Mutating a minibinder against an anti-sigma factor antagonist

The target was the anti-sigma factor antagonist from Candidatus Schekmanbacteria.

Target sequence: MEELNKIKKSKQGIFSIVSVSDAIVEDVASEFQKAVSESLERGEVKIILDLTSVPFISSKGLEILLEMHKESQKKGGGIKIASPSEICVDIFYATHLANSLEIYSDIESARRSFL

Starting binder: PPPGETPAEERVRRARNARTLRALIAHNEVELRKAQAAGFGPDSPKVVSIRRDIAINEILLAANLP

Co-folded model of the target and the binder:
């Protein structure tokens, strides 16, 4: 059985929406890094990370997320978080990443914050 | 900490943080065992990075304990 693609990207105007469909751990975190890097190379620097289907994010996932957020900001954009699970919100707060990231209840709210 | 937080609310928040950080550390330790089983040595970038993550999370955990 072929492994399903865990990362989906779509473009909505000036925004790149990156949706992840599994825990952001080792291999998924690397695929996330690749997906964001590709968007940044195309000048798509305003990124919404859709965490609707993400049950957990590891320390490696957090490191990559923060690194990609900083690279996006350097280019005039940023990564905004949409629809995180309760566990992921708890992780963002316990690790103090909530101080560096904007977190929204849904994609629409995150999209409006860029405008 | 949230403004106006009571001592009881602080205890609940810190306990939740500690539980969360223990889950992160547990995952770090699984990552470490997998790297060691794959043959990465103690000075490899992969193992060094995982041990750094554990150390950071243990510091954060300690800050949330009584």
């Amino acid at each position: 059985m072929e492994e399903l693609n865990k990362i989906k990207k779509s473009k909505q105007g000036i925004f790149s929406i990156v949706s992840v469909s599994d825990a952001i751990v080792e291999d998924v975190a690397s695929e996330f890094q690749k997906a964001v890097s590709e968007s940044l190379e195309r000048g798509e620097v305003k990124i919404i990370l859709d965490l609707t289907s993400v049950p957990f994010i590891s320390s490696k996932g957090l490191e990559i997320l923060l690194e990609m957020h900083k690279e996006s900001q350097k280019k005039g954009g940023g990564i905004k978080i949409a629809s995180p699970s309760e566990i992921c919100v708890d992780i963002f707060y316990a690790t103090h990443l909530a101080n560096s990231l904007e977190i929204y209840s849904d994609i629409e709210s995150a999209r409006r914050s860029f405008l | 900490p949230p403004p106006g937080e009571t001592p009881a609310e602080e205890r609940v928040r810190r306990a939740r943080n500690a539980r969360t950080l223990r889950a992160l550390i547990a995952h770090n330790e699984v990552e470490l065992r997998k790297a060691q089983a794959a043959g990465f040595g103690p000075d490899s970038p992969k193992v060094v990075s995982i041990r750094r993550d554990i150390a950071i999370n243990e510091i954060l955990l300690a800050a949330n304990l009584p």

All structures and binding effects described here were predicted by computation, not measured.

Round 1 made p.Asp53Ala in the binder's second helix, and it ranked higher than the starting design. Asp53 had rested against the target's Ser59, close to the like charge of target Glu63. Alanine only grazed Ser59, and the binder's Lys46 and Arg52 lost salt bridges to target Glu26 and Glu63, so the gain probably came from relieving repulsion. This became the current lead.

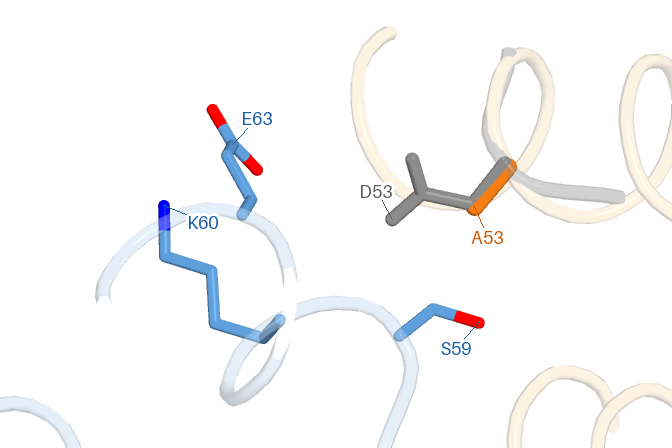
p.Asp53Ala beside target Ser59, Lys60 and Glu63, with the old side chain gray, the new one orange and target residues blue. Dashes in these pictures mark polar contacts in a single prediction; the text goes by what most predictions agree on, which may be fewer bonds.

Round 2 combined p.Arg16Val, p.Leu24Gln and p.Glu31Ser, and scored far below the current lead. No reliable complex was predicted. These first-helix mutations removed Arg16's salt bridge to target Asp90, Leu24's packing against target Phe56, Ser58 and Ile91, and Glu31's contact with target Glu26. Their effects could not be separated.

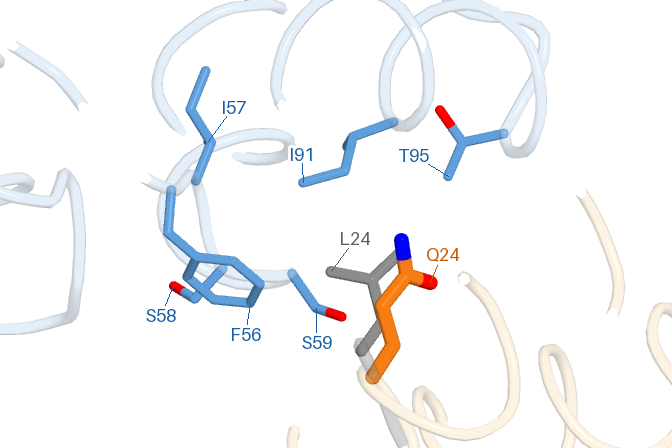
p.Leu24Gln, overlaid on the earlier pose, near target Phe56, Ser58 and Ile91.

Round 3 tried p.Ala23Thr, which underperformed in silico. Either side chain just brushed the target's Phe56. The binder's Glu31 lost touch with target Glu26, but the contacts offered no clear explanation.

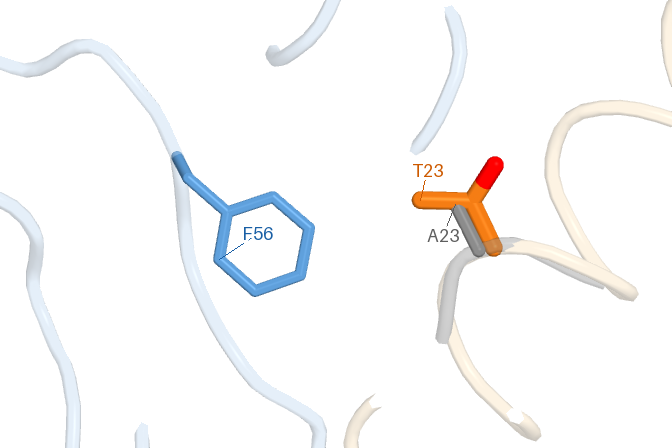
p.Ala23Thr next to target Phe56.

In round 4, p.Leu21Met, p.Ala53Leu and p.Leu60Ile together ranked far lower. Met21 reached target Thr95 as well as Ala94, Leu53 lay against target Ser59 and Lys60, and the binder's Arg52 regained its salt bridge. However, Ile60 only skimmed the target where Leu60 had packed on Thr95. That loosening may have outweighed the added contacts, though no mutation was isolated.

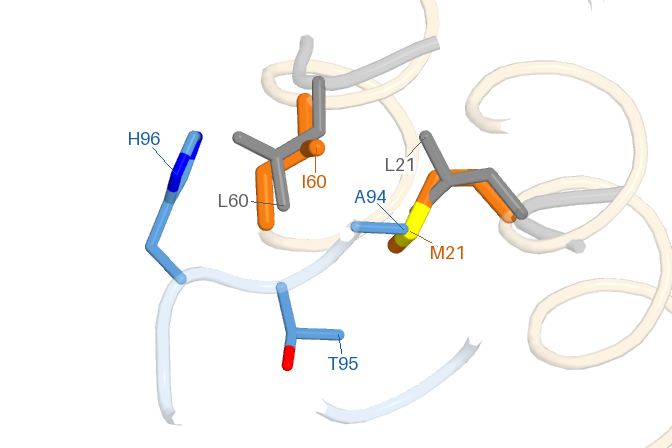
p.Leu21Met and p.Leu60Ile near target Ala94, Thr95 and His96.

Round 5 introduced p.Asn17Asp and fell far below the current lead. Both residues packed on the target's Ala94, so contacts did not explain the drop. Since they are nearly the same shape, the new negative charge was the likely problem, perhaps because target Asp90 lies one helical turn from Ala94.

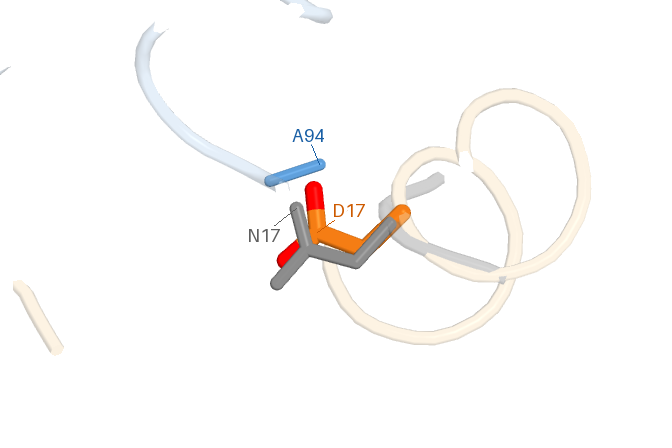
p.Asn17Asp against target Ala94.

With p.Ala53Thr, round 6 ranked lower. Threonine made the same glancing contact with target Ser59 as alanine. Its branched side chain suits a helix less well, so it may have imposed a cost without adding any packing.

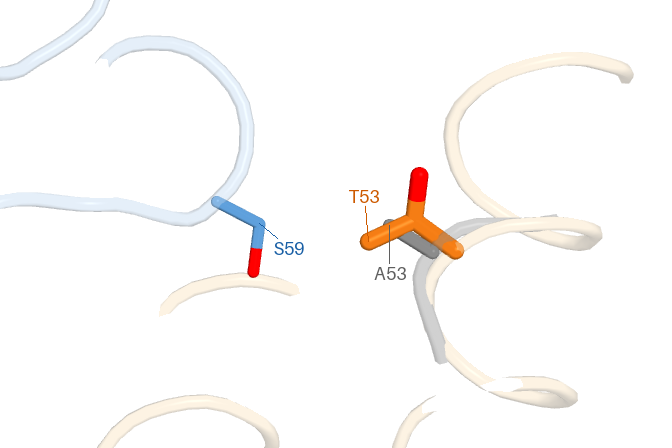
p.Ala53Thr beside target Ser59.

Round 7, p.Leu24Tyr, underperformed badly in silico and yielded no dependable binding pose. Leucine had nestled among the target's Phe56, Ser58 and Ile91. That largely hydrophobic spot probably could not accommodate a long, rigid ring tipped with a hydroxyl.

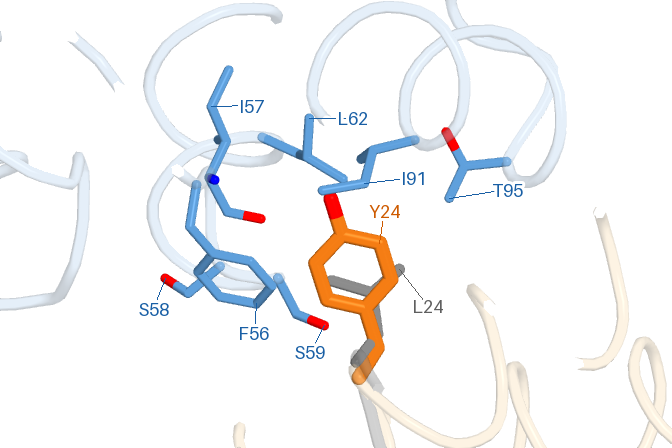
p.Leu24Tyr, superimposed on the earlier pose, among target Phe56, Ser58, Leu62 and Ile91.

Round 8 tested p.Leu21Phe, which scored far below the current lead. Leu21 had packed against target Ala94, whereas the variant could not be docked with confidence. Phenylalanine is also hydrophobic, so its size or shape was the likely obstacle.

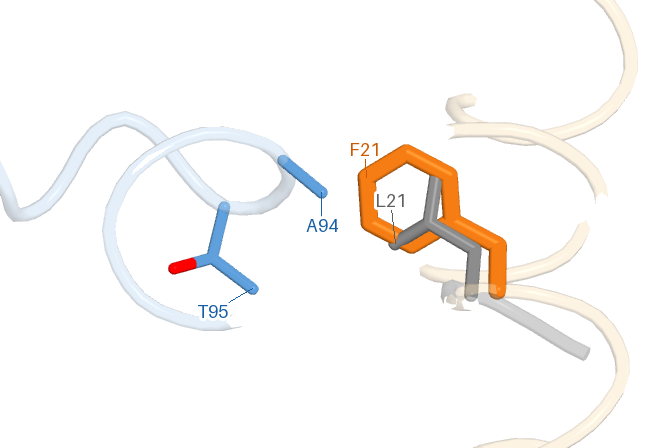
p.Leu21Phe, placed on the earlier pose, near target Ala94 and Thr95.

The mutation in round 9 was p.Arg16Met, and it ranked far lower, leaving the binder's placement uncertain. Arginine had both packed on target Asp90 and formed a salt bridge with it. Methionine keeps a long, flexible chain but has no charge, which suggested that the ion pair mattered.

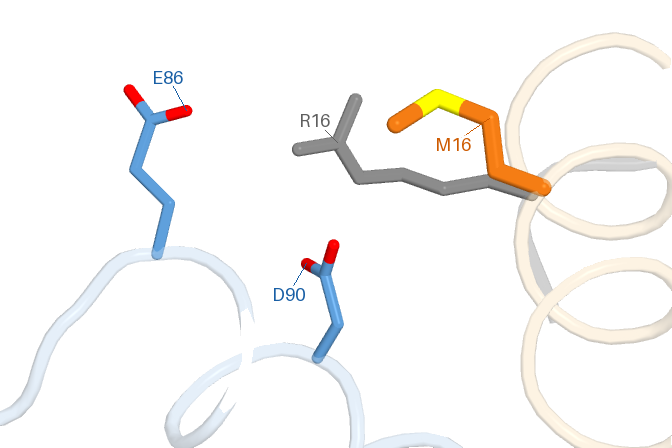
p.Arg16Met, overlaid on the earlier pose, facing target Glu86 and Asp90.

Round 10 brought together p.Arg16Asp, p.Asn17Tyr and p.Leu24Met, and underperformed by a wide margin in silico. No trustworthy complex emerged. Asp16 would put a negative charge opposite target Asp90, a plausible cause, but the bulkier residue by target Ala94 and the loss of leucine's fit against target Phe56 and Ile91 could also have contributed.

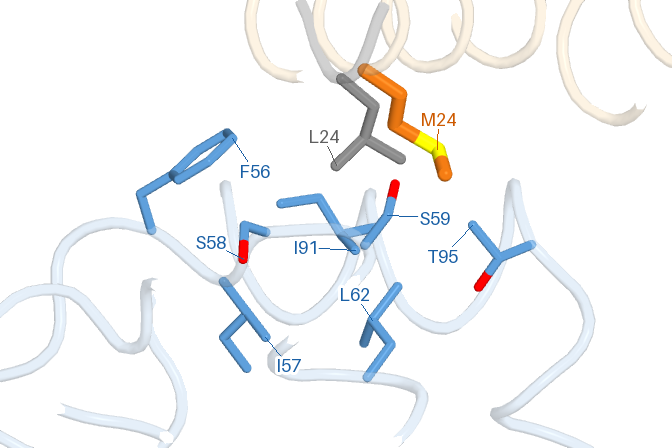
p.Leu24Met, superimposed on the earlier pose, near target Phe56, Ser58 and Ile91.

Round 11 made p.Leu21Asp and scored far below the current lead, without a convincing pose. Burying a carboxylate against the methyl group of target Ala94 would cost it water and offer no partner in return. Together with the phenylalanine result, this suggested that position 21 needed both hydrophobicity and a leucine-like shape.

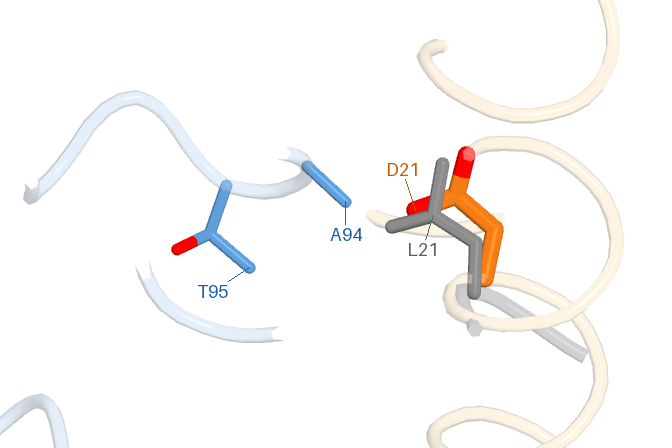
p.Leu21Asp, placed on the earlier pose, by target Ala94 and Thr95.

In round 12, p.Leu60Ala ranked far lower. Leu60, on the binder's second helix, had packed on target Thr95, while alanine kept no consistent contact with the target. Leucine's reach seemed important, which also fitted the looser contact of isoleucine in round 4.

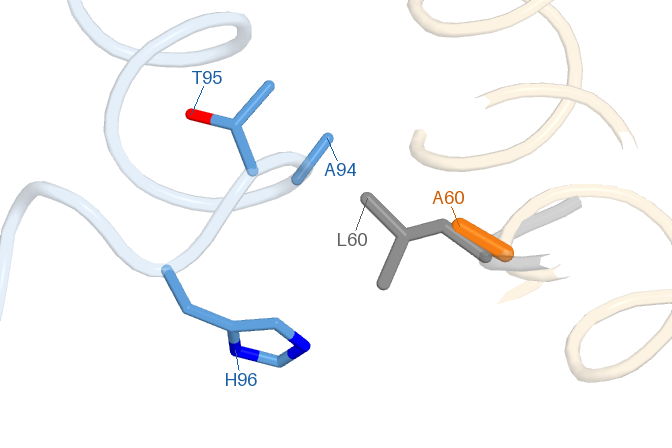
p.Leu60Ala opposite target Ala94, Thr95 and His96.

Round 13 combined p.His27Arg, p.Ala53Thr and p.Leu60Ser, and landed far below the current lead, with no reliable pose. His27 had packed on the target's Val25, Phe56 and Ser58 and hydrogen-bonded to its Glu26. Because Thr53 and a shortened residue 60 had each already hurt, this round said little about histidine itself.

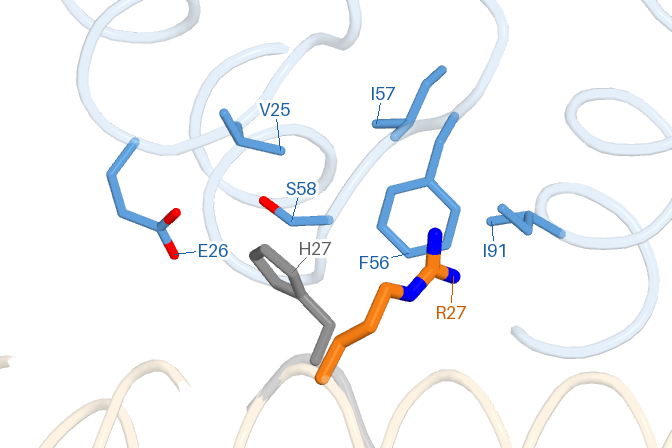
p.His27Arg, overlaid on the earlier pose, near target Val25, Glu26, Phe56 and Ser58.

Round 14 tried p.Asn17Leu, p.Leu21Phe and p.Glu31Lys, which underperformed heavily in silico. The complex could not be modelled confidently. Lys31 might have complemented target Glu26, but both binder residues lying against target Ala94 changed too, and Phe21 alone had already caused a comparable drop.

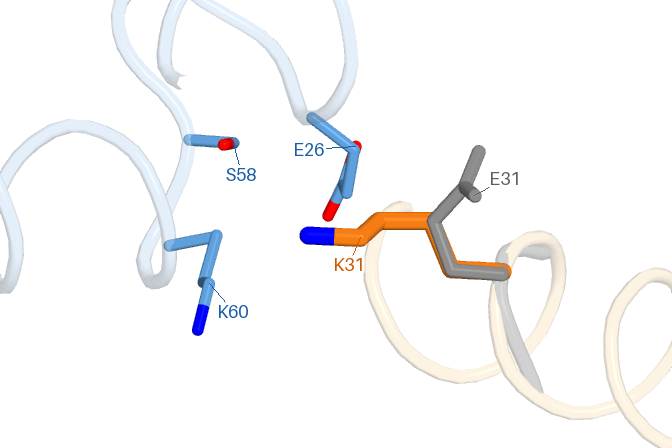
p.Glu31Lys, superimposed on the earlier pose, near target Glu26, Ser58 and Lys60.

Round 15, p.Gly4Asn, ranked about level with the current lead and was not kept. The position lay in a loop near the binder's N-terminus, where neither residue had any lasting contact with the target.

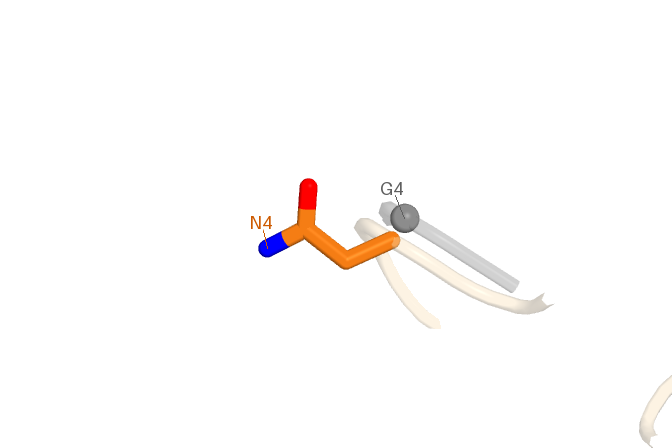
p.Gly4Asn, with no target residue close enough to be drawn.

Round 16 combined p.Ala23Thr, p.Ser49Glu and p.Ala53Phe, and outperformed the current lead in silico. Phe53 spread across the target's Ser59, Lys60 and Glu63, where alanine had hardly touched Ser59. An aromatic ring can lie against the carbon portions of such polar side chains. Ser49 had only grazed target Glu63, whereas Glu49 packed on target Lys60 and formed a salt bridge with it, despite sitting near Glu63's like charge. Thr23 still just brushed target Phe56 and had hurt on its own, so the second-helix mutations were the likelier contributors. All three were carried forward as the current lead.

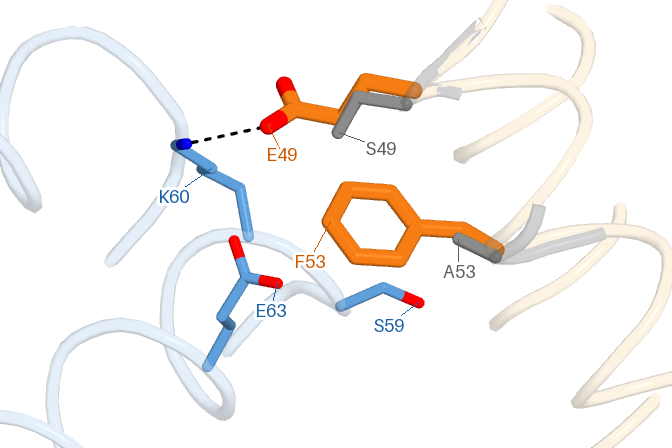
p.Ala53Phe and p.Ser49Glu against target Ser59, Lys60 and Glu63.

Round 17 made p.Phe53Thr, which scored below this new lead. The broad packing shrank to a light touch on target Ser59. The binder's Glu49 also stopped packing on target Lys60, and its Arg16 lost a salt bridge to target Glu86. This supported a role for the ring, although threonine had also been worse than alanine here.

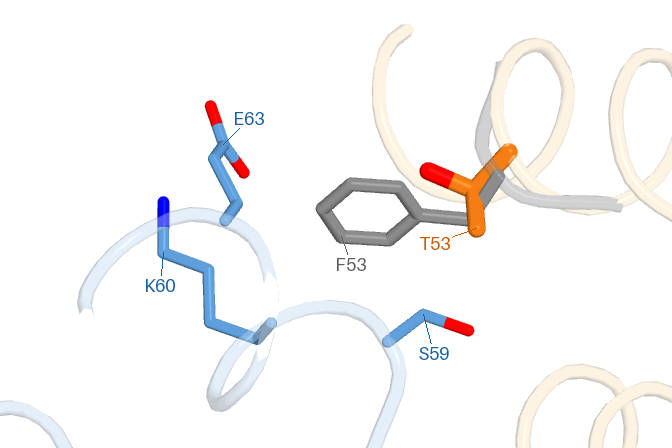
p.Phe53Thr beside target Ser59, Lys60 and Glu63.

In round 18, p.Asn17Arg, p.Glu31Gln and p.Phe53Tyr ranked about the same as the current lead and were not adopted. Tyr53 preserved the ring's packing and added a hydrogen bond to target Glu63. Gln31 stayed against target Glu26 without the repulsion, Arg17 still packed on target Ala94, and the binder's Thr23 settled onto target Phe56. These apparent improvements gave no net gain, though opposing effects could have cancelled.

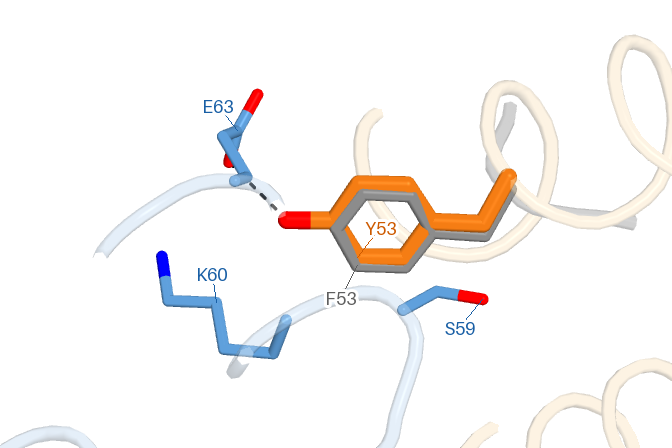
p.Phe53Tyr beside target Ser59, Lys60 and Glu63.

Round 19 tested p.Glu31Arg, which scored on a par with the current lead and was not kept. It replaced a like-charge pairing with a salt bridge to target Glu26. Possibly water screened this site enough that charge made little difference.

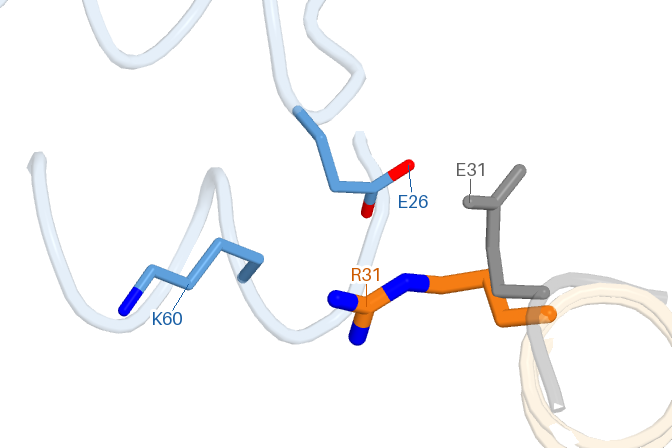
p.Glu31Arg near target Glu26 and Lys60.

The best design overall was the one from round 16, carrying p.Ala23Thr, p.Ser49Glu and p.Asp53Phe relative to the start. It ranked far higher than the starting binder, and its interface was predicted with confidence.

Final binder: PPPGETPAEERVRRARNARTLRTLIAHNEVELRKAQAAGFGPDSPKVVEIRRFIAINEILLAANLP

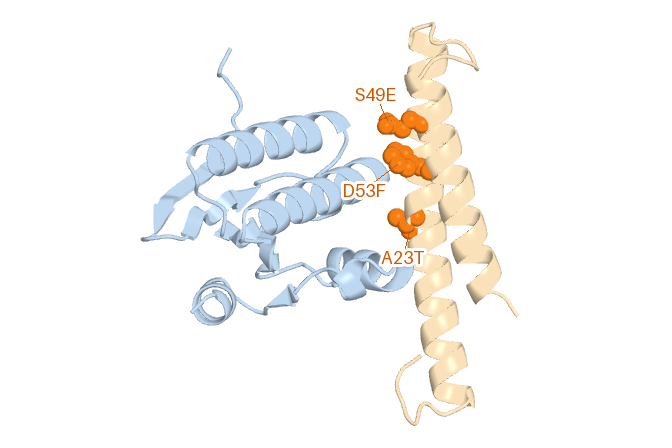
The final complex, with the target pale blue, the binder pale orange and side chains that differ from the start shown as orange spheres.

On the binder's first helix, the predictions favored a positively charged Arg16 facing target Asp90 and Glu86, Leu21 against target Ala94, and Leu24 among target Phe56, Ser58 and Ile91. Position 17 did well as asparagine and accepted arginine in one combination, while the charge at position 31 mattered little. The binder's Thr20, His27, Asn28, Arg52 and Asn57 also contacted the target in the final model, but none was tested alone.

On the second helix, the predictions favored Leu60 reaching target Thr95 and an aromatic ring at position 53 covering target Ser59, Lys60 and Glu63, accompanied by Glu49 paired with Lys60. They argued against losing the charge at binder position 16, aspartate at 17, 21 or 53, aromatic rings at 21 or 24, threonine at 53, and a short side chain at 60. Overall, the modelled target preferred well-fitted leucines and suitably placed charges, and an extra salt bridge or hydrogen bond did not by itself guarantee stronger predicted binding.